A proline in a surface loop marks one end of the binding site on this target, a 3-oxoacyl-ACP synthase from Bacillus, or possibly one domain of it. A short strand and a helix bearing leucines and glutamates make up most of the rest. The binder is a 76-residue minibinder. All structures and outcomes here are computed, and none has been tested by experiment.

Target sequence: MPEQCAVIREIIKEKNKVTWPILTTEEKELIENMLLCSLLSEEEILITYYEDDYLLTSYMTVVDIDPLNSAVVCTDAFYNRLILKFIDIIDVK

Starting binder: NSYLRRRYLFRILRKMLRVFRKARRAGGSSREFQRAYREAKRVLADEEESEEELERIARRAREVLLEALREYRNRQ

The two are predicted to dock like this:
């Protein structure tokens, strides 16, 4: 599991040079993989997301995934709880 | 250390099972999904599976869960 997470992070770095802000199906799948990996391994990841027409980047740990609402629940370095919609997440490293 | 590895595998299976339950309510219901869900429930209830079996079950559950998440994205 940990080595798969490292490989996924490297692939996402490569693709971000080419496909901003429109994500391919492959990039969306890689983001979903990284989010699940963070949930399972409890590892902090760097998430880039849209909020109110601004692109924000923050270190977060995924604590839950909610498929029904197409969202993830994260905690940031200050232990604030954030709920992010899948559609608003642009990049995960 | 086999004990720490087993603890880790059980912990990730419990997290995946939580997401499975939410995905089931949202309509994640393929045969492969249902089989993986039942297998994860069984091993968590019994906790007598070998480490090799737990790793196989966890890998399968992860693959099926990712497929279910993909299907959810496609419905949105």
């Amino acid at each position: 599991m940990p080595e798969q997470c490292a490989v996924i992070r490297e692939i996402i770095k490569e693709k971000n040079k080419v496909t901003w802000p429109i994500l391919t199906t492959e990039e969306k799948e890689l983001i979903e993989n990284m989010l699940l990996c963070s949930l399972l391994s409890e590892e902090e990841i760097l998430i880039t997301y849209y909020e109110d027409d601004y692109l924000l980047t923050s270190y977060m740990t995924v604590v839950d995934i909610d498929p029904l609402n197409s969202a993830v629940v994260c905690t940031d370095a200050f232990y604030n709880r954030l709920i992010l919609k899948f559609i608003d997440i642009i990049d995960v490293k | 250390n086999s004990y720490l590895r087993r603890r880790y595998l059980f912990r990730i299976l419990r997290k995946m099972l939580r997401v499975f339950r939410k995905a089931r309510r949202a309509g994640g219901s393929s045969r492969e999904f249902q089989r993986a869900y039942r297998e994860a429930k069984r091993v968590l209830a019994d906790e007598e599976e070998s480490e090799e079996e737990l790793e196989r079950i966890a890998r399968r559950a992860r693959e099926v869960l990712l497929e279910a998440l993909r299907e959810y994205r496609n419905r949105q």

The binder's first helix runs from target L40 and E42, past the V63–I65 strand, to the loop holding P67 and L68. Its third helix lies against the target helix, from L40 to K28. Every change is made to the binder, and the starting design serves as the current lead.

Trial 1, Y8→F/L69→Y/Q76→N, is predicted to bind far worse. In the lead, binder L69 rests on target P67, while Y8 and Q76 only graze the target. The variant has no reliable docked structure. A bulky ring at 69 may fit poorly, but the three changes cannot be separated.

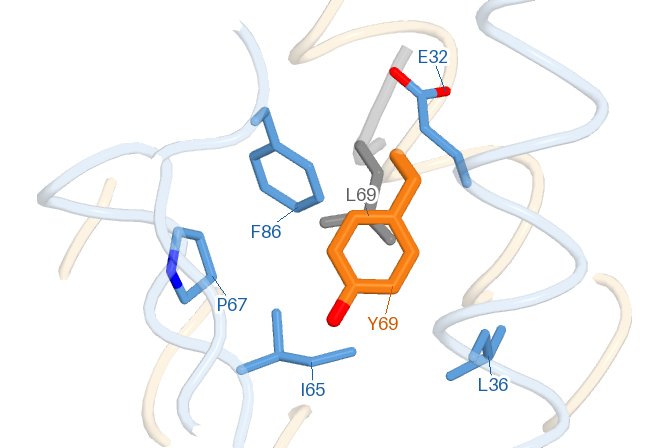
L69→Y near target I65, P67 and F86, with the old side chain gray, the new one orange and target residues blue, as in all close-ups. The close-ups each come from a single predicted structure, whose polar contacts are dashed; the discussion ignores those that don't recur across predictions.

Trial 2, A26→L/R62→K/R70→S, is superior by the score and becomes the current lead. Alanine at 26 touches target L68, whereas leucine covers both P67 and L68, and binder V19 and A23 now reach P67 too. K62 keeps the contact with target L40, while S70 gives up the salt bridge to target E29. Fuller nonpolar coverage of the loop is a plausible source of the gain, though no change is tested alone.

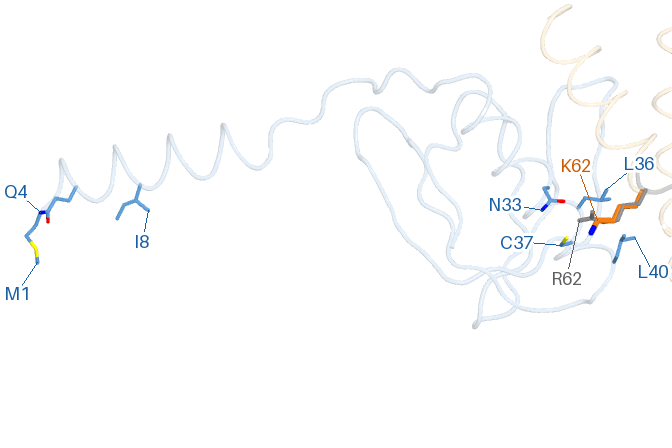
R62→K beside target L36, C37 and L40.

In trial 3, R11→E/K22→S/A23→P/K62→A is predicted to weaken binding sharply, and no dependable pose emerges. Binder R11 and K22 pair with target E42 and D64 in the lead. Glutamate reverses one charge and serine removes the other. Proline may also disrupt the first helix where it meets target P67, and alanine shortens the side chain resting on target L40.

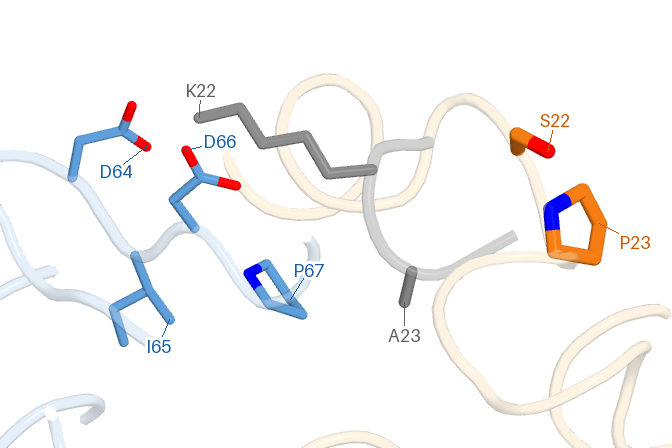
K22→S and A23→P near target D64 and P67, with the variant overlaid on the lead's pose.

Trial 4 introduces M16→S/K22→R/L66→I and is far inferior by the score. The variant cannot be placed with confidence. Arginine preserves the charge facing target D64, but small, polar serine is a poor substitute for methionine against target L40. Isoleucine, branched close to the backbone, may also fit target N33 and L36 less well than leucine does.

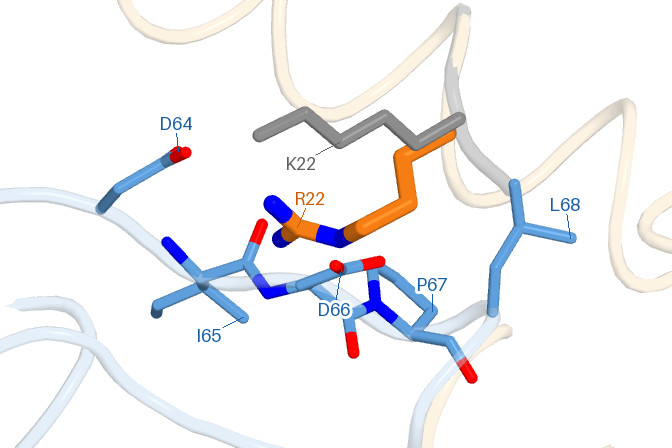
K22→R near target D64, D66 and P67, superimposed on the lead's pose.

Trial 5 makes the single change R73→V, which is predicted to weaken binding greatly. The arginine, on the third helix, lies against target K28 and E32 and forms a salt bridge with E32. Valine touches target F86 instead, and several first-helix contacts also lapse. The salt bridge and the long side chain appear to be worth more than relief from the like charge of K28.

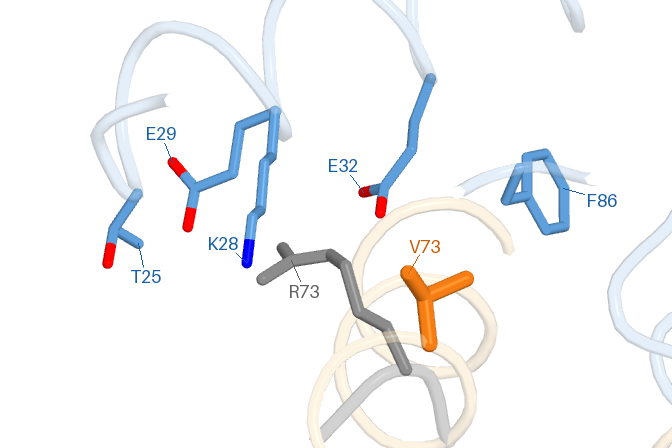
R73→V among target K28, E29, E32 and F86.

With R11→V/K22→R/R25→Y/R73→L, trial 6 is predicted to bind much worse, and its docking is uncertain. Two nonpolar replacements remove the charges that pair with target E42 and E32, at opposite ends of the site. That fits the previous result at 73, although the changes facing target D64 and L68 may contribute.

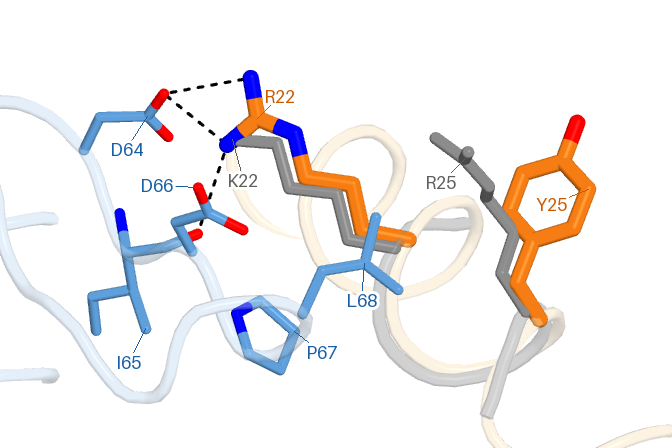
K22→R and R25→Y along the target stretch from D64 to L68.

Trial 7, V19→S/K22→N/R25→N/L26→M, falls far below the lead by the score and yields no trustworthy pose. All four positions face target residues D64 to L68. Serine removes nonpolar bulk from target I65 and P67, and asparagine at 22 cannot form the salt bridge to D64, so both packing and charge pairing probably suffer.

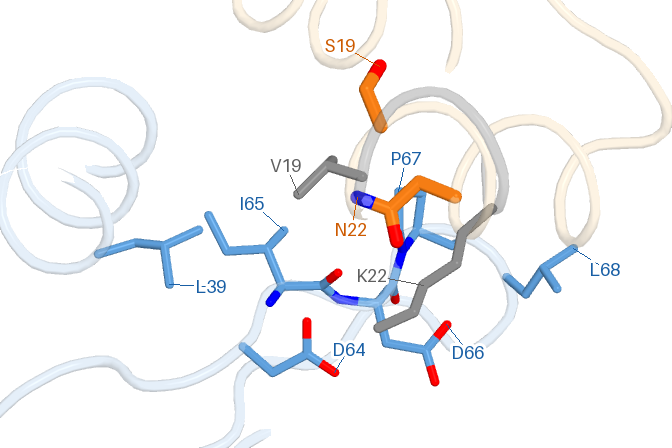
K22→N and V19→S near target D64, I65 and P67, overlaid on the lead's pose.

For trial 8, I12→Q/L26→I/L69→W, the prediction is much weaker binding. Q12 still touches target L40, but with a polar side chain, and I26 keeps both loop contacts. Tryptophan at 69 leaves target P67 for E32, L35, I65 and F86, while binder V19, A23 and R25 each lose a contact. The large ring may displace the first helix, and its added contacts do not rescue the variant.

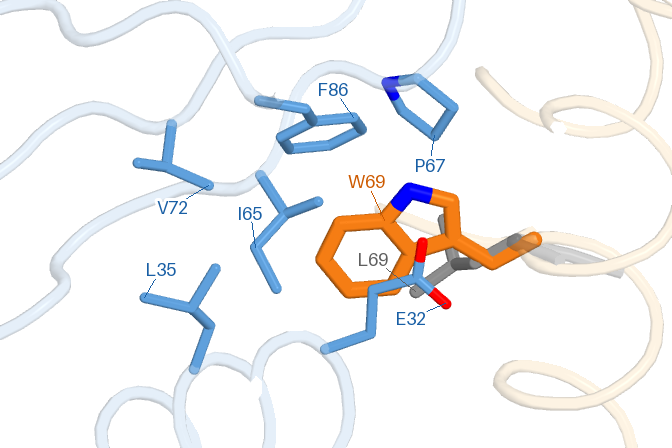
L69→W among target E32, L35, I65, P67 and F86.

Trial 9 changes only R25→E and is markedly inferior by the score. Both side chains lie against target L68, and the only loss is the contact between binder A23 and target P67. The contacts do not explain so large a drop. One possibility is that an added negative charge is unwelcome near this acidic surface.

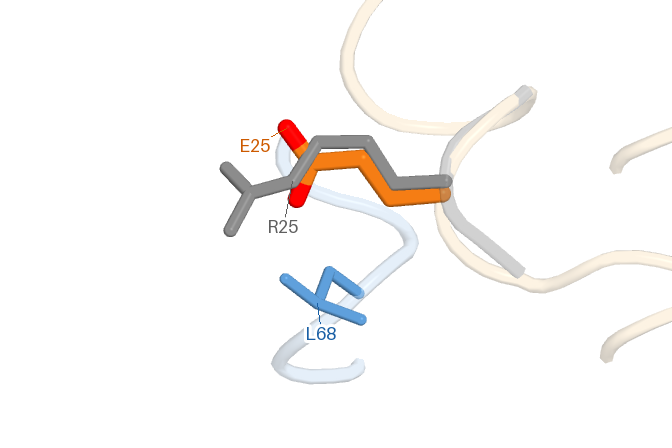
R25→E next to target L68.

In trial 10, R59→A leaves predicted binding essentially unchanged, and the lead is retained. Neither residue at this third-helix position makes steady contact with the target, which likely explains the tolerance.

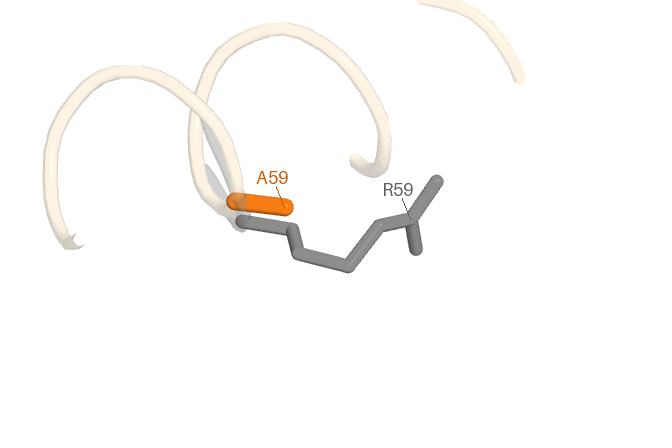
R59→A, with no target residue close enough to be drawn.

Trial 11, Y8→Q/R11→A/L26→M, is predicted to bind worse. Methionine preserves the contacts with target P67 and L68, and position 8 loses only a marginal touch on target L40. Alanine at 11 abolishes the salt bridge with target E42, making it the likeliest cause, though it is not isolated.

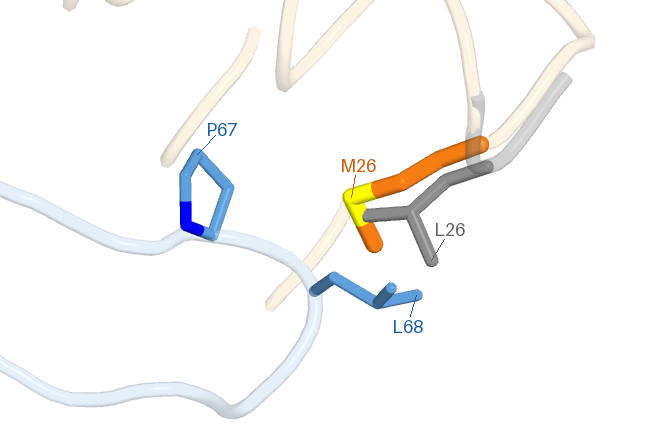
L26→M against target P67 and L68.

Trial 12 combines L26→I/L65→A/L66→A and is predicted to weaken binding severely, with no credible docked arrangement. In the lead, binder L26 covers the target loop, L66 sits on target N33 and L36, and L65 brushes L36. The two alanines may leave that target leucine uncovered and loosen the binder's own helix packing.

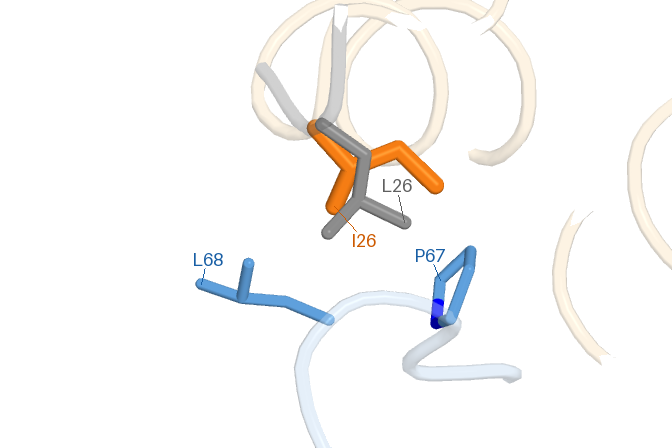
L26→I beside target P67 and L68.

The changes of trial 13, S2→E/Y8→R/M16→L/E55→R, give a design that is superior by the score and takes over as the current lead. Leucine, like methionine, packs against target L40, R8 skims target L40 and S41, and binder K62 gains contact with target L36. Positions 2 and 55 stay clear of the target. A closer nonpolar fit or a more positive overall charge could account for the gain, but neither is established.

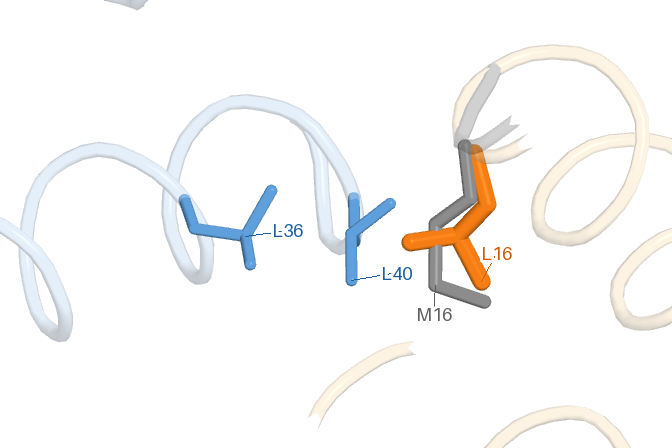
M16→L facing target L36 and L40.

Trial 14, R11→A/K15→F/L69→W, is predicted to bind far worse and has no reliable pose. In the lead, binder R11 and K15 both pair with target E42, and K15 also hydrogen-bonds to the backbone of target L39. Alanine and phenylalanine can supply none of these bonds. Tryptophan again puts a large ring where leucine meets target P67.

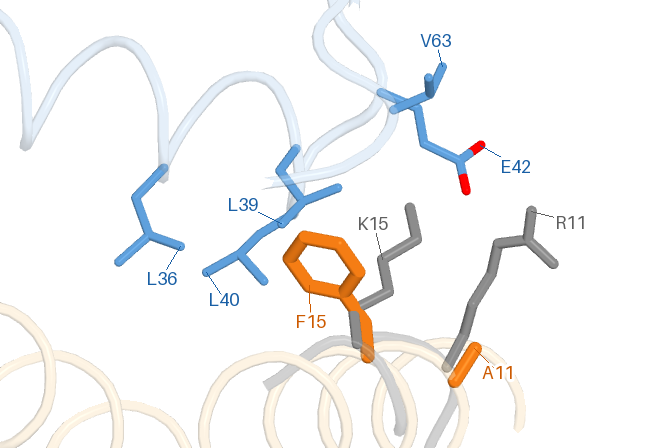
K15→F and R11→A near target L39, L40 and E42, laid over the lead's pose.

In trial 15, R8→M/K15→M/R18→I/L26→D is greatly inferior by the score, and the placement is unresolved. Nonpolar residues at 15 and 18 cannot reproduce the salt bridges to target E42 and D64 or the hydrogen bonds to the backbone of target L39 and V63. Aspartate at 26 also brings a charge to the nonpolar face of target P67 and L68.

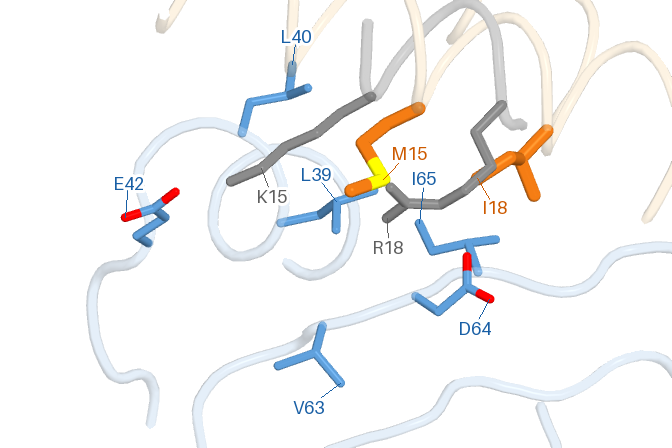
K15→M and R18→I near target L39, E42, V63 and D64, superimposed on the lead's pose.

Trial 16, A23→K alone, is predicted to strengthen binding and becomes the current lead. Lysine, like alanine, only grazes target P67. Elsewhere, binder K22 gains a hydrogen bond to the backbone of target I65 and R73 reaches target F86, while V19 loses target P67, R25 loses target L68 and Q76 loses a hydrogen bond to target S70. The benefit seems indirect, perhaps a small shift in pose or added attraction to the acidic target.

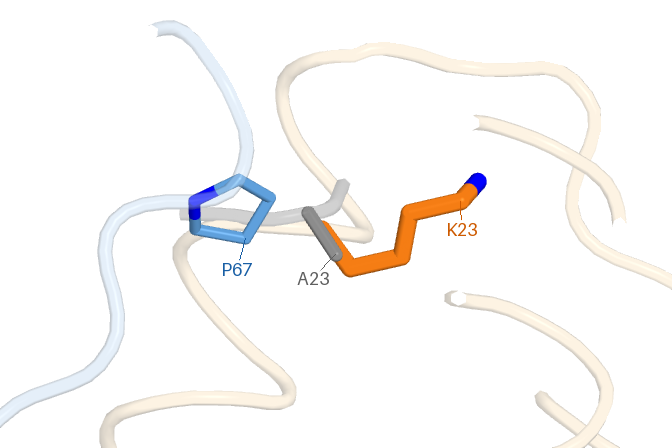
A23→K beside target P67.

The trial 16 design is the best overall. It carries S2→E/Y8→R/M16→L/A23→K/A26→L/E55→R/R62→K/R70→S, has a confidently modelled interface and is predicted to bind far better than the start.

Final binder: NEYLRRRRLFRILRKLLRVFRKKRRLGGSSREFQRAYREAKRVLADEEESEEELRRIARRAKEVLLEALSEYRNRQ

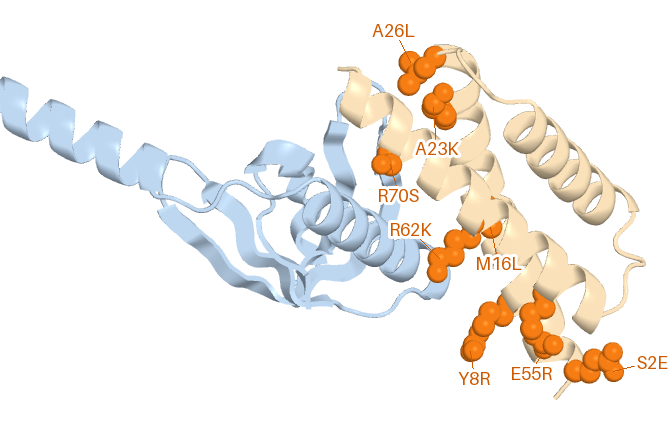
The final complex, with the target pale blue, the binder pale orange and side chains that differ from the start as orange spheres.

The predictions favor a binder that covers this target's nonpolar patches with aliphatic side chains and meets its acidic residues with long, basic ones. Binder I12 and L16 cover target L40, L65 and L66 cover target L36, V19 sits on target I65, and L26 and L69 hold the P67 loop. Binder R11 and K15 pair with target E42, R18 and K22 with target D64, and R73 with target E32. K15, R18 and K22 also bond to the target backbone. Serine suffices at binder position 70, opposite target E29, and position 59 tolerates alanine.

Single changes give the firmest guidance: keep arginine at 73, avoid glutamate at 25 and prefer lysine to alanine at 23. Combined changes argue, less conclusively, against stripping the other salt bridges, placing aromatic rings at 69, putting proline in the first helix, or making the nonpolar contact residues small or polar.